# Nanobody mutations at a helical site on a CarD family regulator

The site on this CarD family transcriptional regulator from Eubacterium mixes hydrophobic side chains with acidic groups and histidines, mostly on helices. A binder has to cover the nonpolar patches without leaving buried polar groups short of partners. All structures here are models, and every effect on binding is computed, not measured.

Target sequence: MFNVGDRVVYPMYGAGVIEGIETREVDGQELSYYVLHIPIGDLKILISKNKADILGLRALNSAEKVIDIVNNAEPIDMSNNWNLRYKENMAKLKTGDLFKITQVFKTLFLRERVKSLSSIEKKLLGTAKQIILSEIILSQDTDKSHAEELLMHGIAIPIK

Starting nanobody: QVQLQESGGGLVQAGGSLRLSCVASGRTVSDMPFVWFRQAPGKERKFVAAILSKRILLAESVKGRFTISRDNAKNTVHLQMNSLKPEDTAVYYCHSADLETLESYWGKGTQVTVSS

In silico complex, binder last:
Amino acid sequence: MFNVGDRVVYPMYGAGVIEGIETREVDGQELSYYVLHIPIGDLKILISKNKADILGLRALNSAEKVIDIVNNAEPIDMSNNWNLRYKENMAKLKTGDLFKITQVFKTLFLRERVKSLSSIEKKLLGTAKQIILSEIILSQDTDKSHAEELLMHGIAIPIK
Amino acid sequence: QVQLQESGGGLVQAGGSLRLSCVASGRTVSDMPFVWFRQAPGKERKFVAAILSKRILLAESVKGRFTISRDNAKNTVHLQMNSLKPEDTAVYYCHSADLETLESYWGKGTQVTVSS
């Protein structure tokens, strides 16, 4: 359960702040919604409180944990099968797990330096990047430029 | 092409201070990111502090106790460690990278031991 001012992560969208809680009456019952503001993209999203756990809404990782994840998540082996690779990577992003998302990002980023990515893989790379940057920005109270520097440094740490 | 060497570790009593140095050769420190990590026996490597182009970052566990700085004249990055605790005991590593080539540079590490 979250309160106004709490910093949270919504899978596929990234990190944001709960700006308010709205209640609405549906069929004689009061239903409560979080009003989530995600600064990247300036998005406002209503999330039903009773569905928050199923949707994977989670607290922001601590500043130290975010840095440790960004530095320690390693690239992964990926299937040579196009459709399986896409499904596996999308599933990892949908978990909302920063470690898994960073693995996807690092793997696709490094593949792009060796060979061109497909348009679909470029979109996955961009989505993963934005999600990671959003959590860095909020957890470190920093801006996008410094978050990108931190992420790029994490890629440079030794890779199998 | 860049070589890093740490120094300044040692044995210190809890509450004491140490100043670690990371000397770079082959390139100036002013435009490189530097990160201090630490690793206790049997544990994962943990982030301690970073000095980036425009920002200093500190692990939550060391905020208020550690500071990181550059000394461009000596081509050195420092980690000032104050109010040391036994849980700070670890090998401390200096790391840097060329963000364009992604080439990675590590020092060999310097042992810090904090006795109670």

Numbering is sequential along each chain, not by an antibody scheme. Mutations are always in the nanobody. Each variant is built on and compared with the parent sequence, the best design so far, which changes only where stated.

Variant 1. The mutations are Val35→Met, Ser53→Trp, Leu57→Val and Ala97→Arg. Val35 rests on target His153, Ser53 hydrogen-bonds to Glu149, Leu57 lies against Leu150, and Ala97 grazes His153 and Ala156. Per the model, binding moves sharply downward. No reliable pose emerges. Three side chains grow, so crowding is plausible, but none can be singled out.

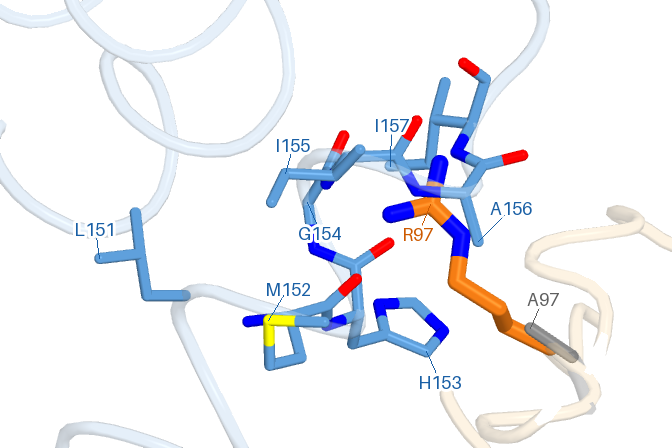
Ala97→Arg near target His153 and Ala156, with the variant laid onto the parent's pose (old side chain gray, new one orange, target residues blue). Dashes in these pictures mark polar contacts in a single prediction; a bond that most other predictions lack is treated as absent in the text.

Variant 2. This combines Leu52→Asn, Arg55→His, Ala59→Lys and Thr101→Ala. Leu52 contacts target Glu149, Ala59 contacts Glu64, and Thr101 brushes Arg113. Arg55 hydrogen-bonds to Thr142 and the backbone of Gln140 and Asp141, and leans on His146. The interface is predicted to bind worse. Its geometry is uncertain, although lost leucine packing or the shorter reach of histidine could contribute.

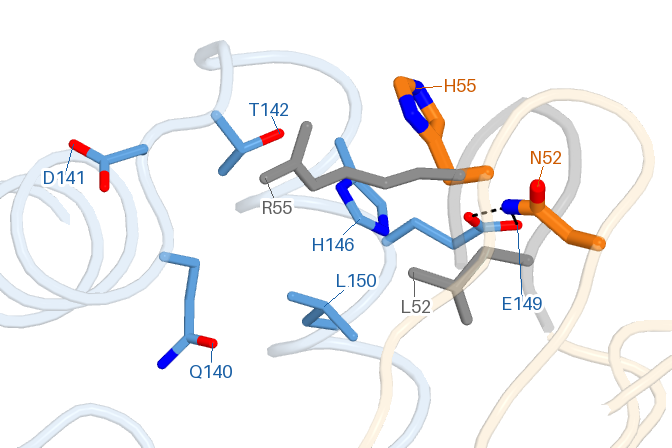
Arg55→His and Leu52→Asn with target Gln140, Asp141, Thr142, His146 and Glu149.

Variant 3. Ser53→Thr in CDR2 accompanies Ala97→Val, Leu99→Ile and Ser104→Asn in CDR3. Ser53 bonds to target Glu149, Ala97 skims His153 and Ala156, Leu99 covers Met152 and His153, and Ser104 bonds to the Ala156 backbone while touching Pro158. By the model's reckoning, this is a much weaker binder than the parent, and it cannot be placed with confidence. Three mutations add branching beside the backbone, which a close fit may not accommodate.

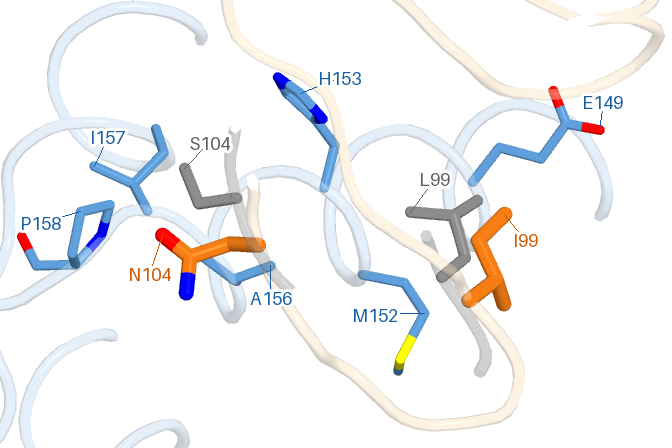
Ser104→Asn and Leu99→Ile beside target Met152, His153, Ala156 and Pro158.

Variant 4. The changes are Lys54→Arg, Arg55→Gly, Ala97→Leu and Ser104→Gly. Lys54 lies on target His146, Arg55 bonds to the Gln140–Thr142 stretch, Ala97 sits lightly by His153, and Ser104 meets Ala156 and Pro158. What the set does is greatly reduce predicted binding. With no trustworthy pose, the cause stays open.

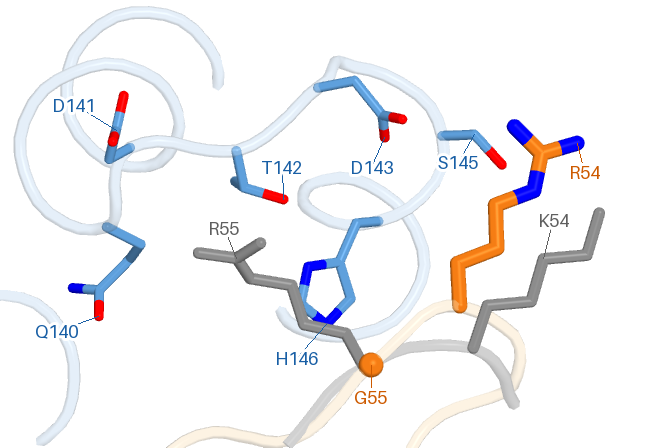
Arg55→Gly and Lys54→Arg near target Gln140, Asp141, Thr142 and His146.

Variant 5. Ser104→Gly alone removes the CDR3 serine that hydrogen-bonds to the target's Ala156 backbone and touches Pro158. Compared with the parent, it produces tighter predicted binding and becomes the new parent sequence. Gly104 only grazes Ala156, and Glu100 loses its backbone bond to target Arg113, but Leu102 now reaches Phe109 and Leu52 reaches Leu150. Glycine may let the nanobody settle into hydrophobic packing worth more than those bonds.

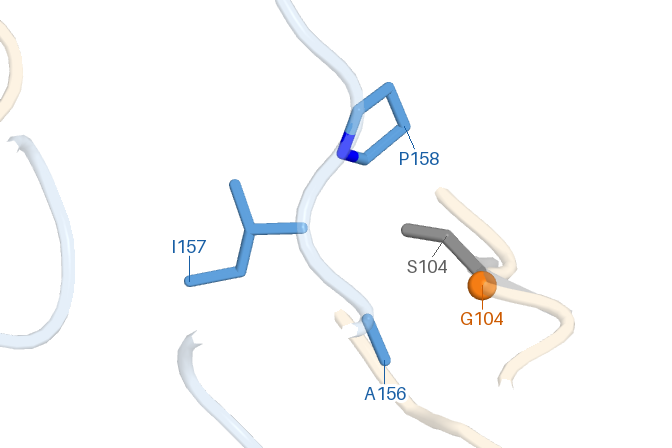
Ser104→Gly beside target Ala156, Ile157 and Pro158.

Variant 6. This carries Arg55→Gly, Ile56→Thr, Glu100→Lys and the reversion Gly104→Ser. Arg55 now bonds to target Thr142 and leans on His146, Ile56 has no stable contact, and Glu100 and Gly104 brush Arg113 and Ala156, respectively. Modelled binding moves neither up nor down to any clear degree, so the parent stays. Ser104 recovers its contacts and the Lys100 backbone bonds to Arg113. Gly55 gives up Thr142, while Arg45, Phe47 and Ala59 lose links to target Asn72, Asp68 and Glu64. Gains and losses may cancel.

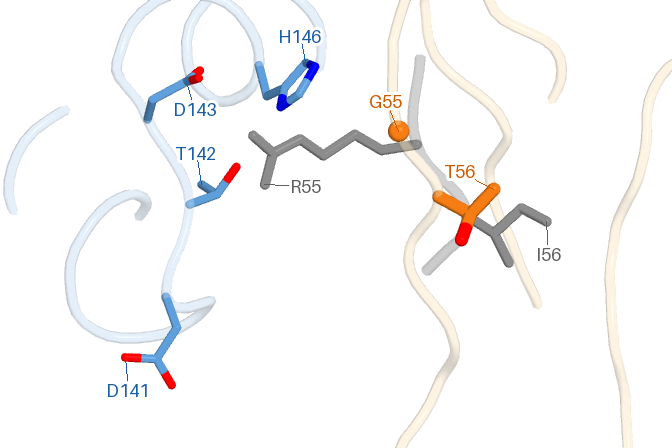
Arg55→Gly and Ile56→Thr near target Thr142 and His146.

Variant 7. Arg55→Gly by itself removes the CDR2 side chain that engages target Thr142 and His146. The interface binds worse in the model. Gly55 hardly reaches His146, and Ala59 leaves Glu64. Lys54 moves onto His146 and Glu100 regains its backbone bond to Arg113, but these apparently do not make up for the arginine.

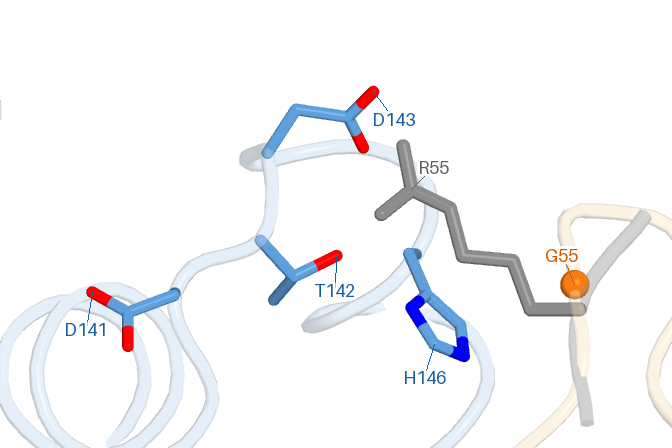
Arg55→Gly with target Asp141, Thr142, Asp143 and His146.

Variant 8. The mutations are Pro33→Val, Leu52→Tyr, Ser53→Gly and Ala59→Ser. Pro33 touches target His153, Leu52 spans His146, Glu149 and Leu150, Ser53 bonds to Glu149 through backbone and side chain, and Ala59 meets Glu64. The model rates this a weaker binder than the parent. Val33 and Tyr52 keep the same partners and Leu57 gains Ile67, but Gly53 and Ser59 make no lasting contact and Arg55 loses Thr142. Taking hydrogen bonds from the Glu149 carboxylate is a likely cost, though it is not isolated.

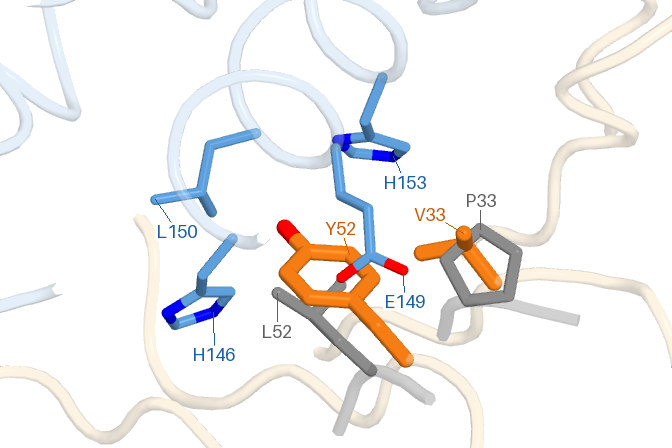
Leu52→Tyr and Pro33→Val against target His146, Glu149, Leu150 and His153.

Variant 9. This combines Asp31→Thr, Ser53→Thr, Leu57→Val and Ala97→Leu. Asp31 has no regular partner, Ser53 holds target Glu149, Leu57 covers His146 and Leu150, and Ala97 skims His153 and Ala156. The effect is to cut predicted binding steeply, leaving no dependable pose. Every variant that enlarges Ala97 fares this way, which suggests limited room, although each carries other mutations.

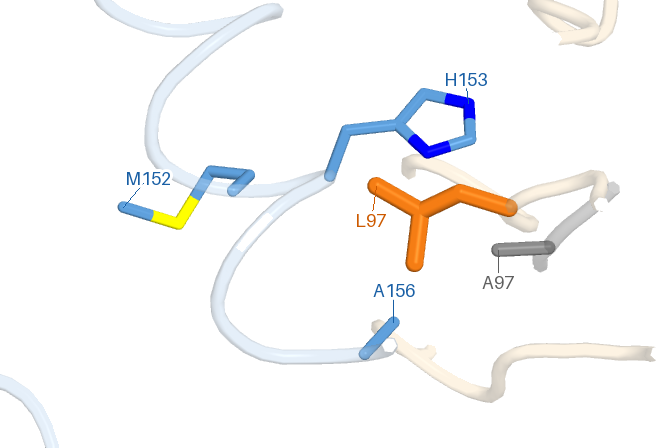
Ala97→Leu near target Met152, His153 and Ala156.

Variant 10. His95→Met replaces a CDR3 histidine that hydrogen-bonds to target His153 and presses against both it and Ile157. It produces far looser predicted binding than the parent, with no well-defined complex. Methionine offers nonpolar surface but probably cannot replace the ring's flat shape and directional hydrogen bond.

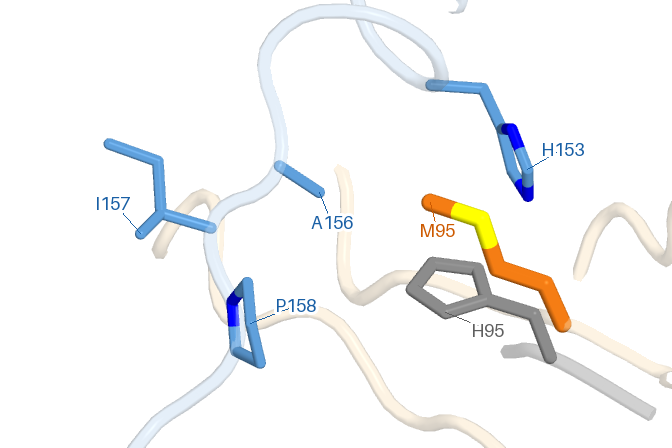
His95→Met among target His153, Ala156, Ile157 and Pro158.

Variant 11. Val35→Ile adds one carbon to the CDR1 residue resting on target His153. Per the model, binding moves far downward and the pose becomes unreliable. Since both residues are hydrophobic and branched, a lack of space is the likeliest explanation.

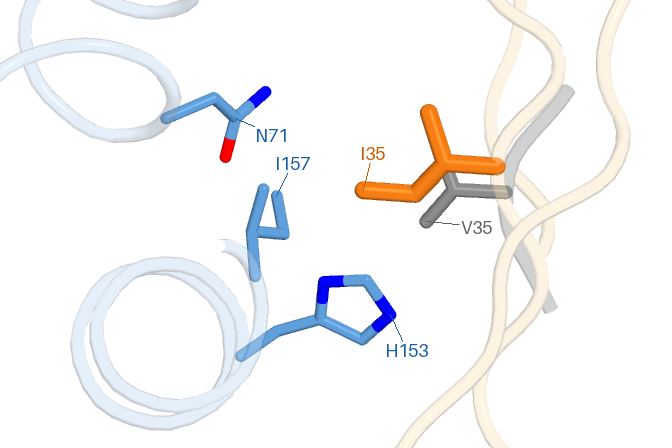
Val35→Ile near target Asn71, His153 and Ile157.

Variant 12. Leu102→His alters the CDR3 leucine nestled against target Phe109, Arg113 and Ile155. The interface is expected to bind much worse, and no convincing arrangement is found. A rigid, polar ring probably suits this largely nonpolar patch less well than leucine does.

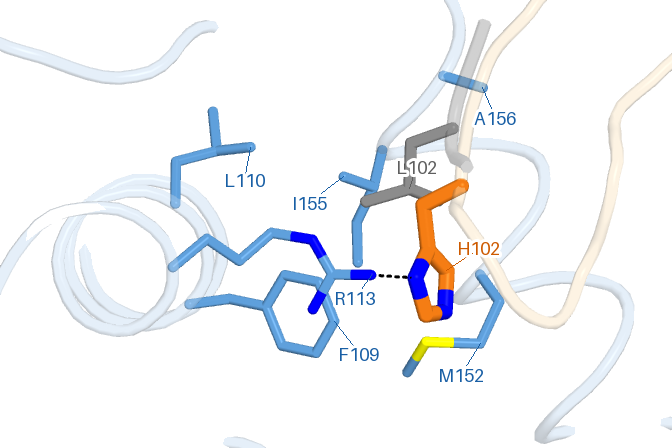
Leu102→His beside target Phe109, Arg113 and Ile155.

Variant 13. Val35→Tyr puts an aromatic ring where valine meets target His153. By the model's reckoning, this is a far weaker binder than the parent, again without a settled pose. Tyrosine could in principle stack on histidine, but this result and the isoleucine one both suggest that valine already fills the space.

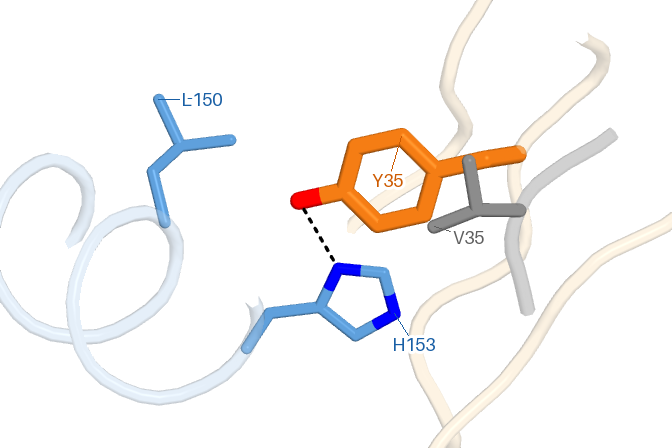
Val35→Tyr with target Leu150 and His153.

Variant 14. The mutations are Phe34→Val, Arg55→Gly, Ile56→Thr and Leu57→Ile. Phe34 and Ile56 make no stable target contact, Arg55 engages Thr142 and His146, and Leu57 covers His146 and Leu150. What they do together is boost predicted binding greatly, and all four pass into the new parent sequence. Ile57 keeps Leu150, Gly55 just brushes His146, and Val34 and Thr56 remain without steady partners. Lys54 and Glu100 gain backbone hydrogen bonds to target His146 and Arg113, while Arg45, Phe47 and Ala59 lose their links to Asn72, Asp68 and Glu64. The contacts do not explain so large a gain. Arg55→Gly is unfavorable alone, so the combination may reshape CDR2 or its support.

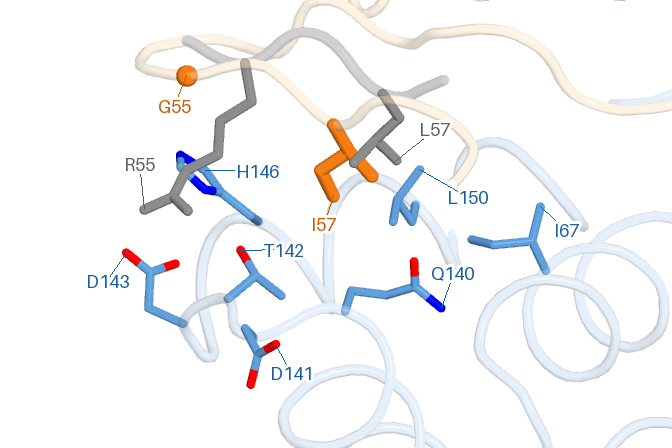
Leu57→Ile and Arg55→Gly near target Ile67, Thr142, His146 and Leu150.

Variant 15. Leu58→Tyr changes a CDR2 residue with no steady target contact. Compared with the parent, it produces looser predicted binding. Tyr58 finds no partner either, and neighboring Ile57 comes off target Leu150, so the larger ring may act indirectly by shifting the loop.

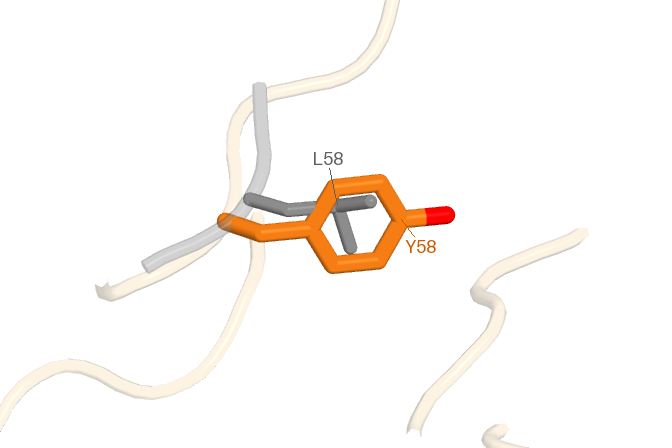
Leu58→Tyr, with no target residue close enough to be drawn.

Variant 16. Gly104→Leu adds a bulky side chain where glycine skims target Ala156. Modelled binding moves steeply downward, and no credible pose remains. With glycine also ahead of serine, this position appears to need minimal bulk or glycine's backbone freedom.

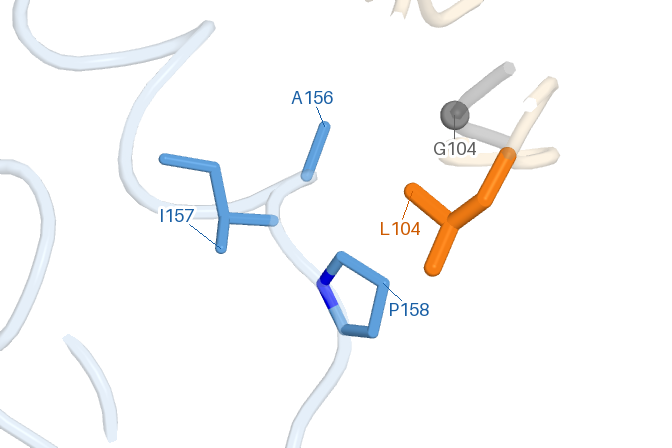
Gly104→Leu beside target Ala156, Ile157 and Pro158.

The best design overall is variant 14, carrying Phe34→Val, Arg55→Gly, Ile56→Thr, Leu57→Ile and Ser104→Gly. It is predicted to bind far better than the starting nanobody, with moderate confidence in the modelled interface.

Final nanobody: QVQLQESGGGLVQAGGSLRLSCVASGRTVSDMPVVWFRQAPGKERKFVAAILSKGTILAESVKGRFTISRDNAKNTVHLQMNSLKPEDTAVYYCHSADLETLEGYWGKGTQVTVSS

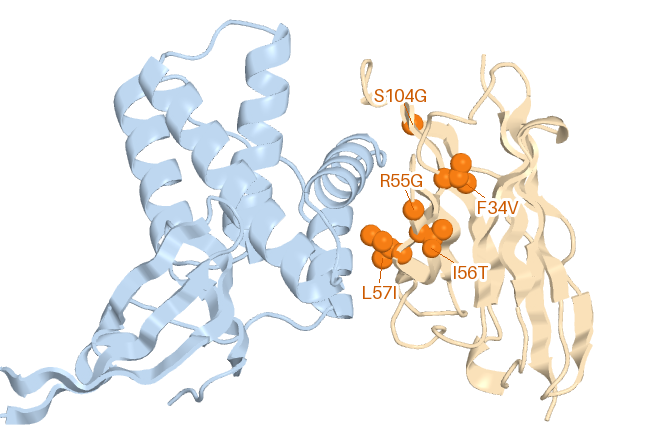
The whole final complex, with the target pale blue, the nanobody pale orange and side chains that differ from the start as orange spheres.

The predictions favor a close fit around target His153, which is surrounded by the nanobody's Pro33, Val35, Phe37, His95 and Leu99. Position 35 does best as valine, and 95 as a hydrogen-bonding histidine. CDR3 also benefits from leucine at 102, against target Phe109 and Ile155, and glycine at 104.

In CDR2, the favored design pairs Ser53 with target Glu149 and sets hydrophobic residues at 52 and 57 against Leu150. Gly55 is favored only together with the mutations at 34, 56 and 57. The framework adds positions that are not tested here: Lys46 forms salt bridges with target Glu64 and Asp68, Phe47 covers Ile67, and Trp106 covers Pro158.

The predictions argue against extra bulk at 35 and 104, methionine at 95, histidine at 102 and tyrosine at 58. On the weaker evidence of combined mutations, they also discourage enlarging Ala97 or replacing Ser53.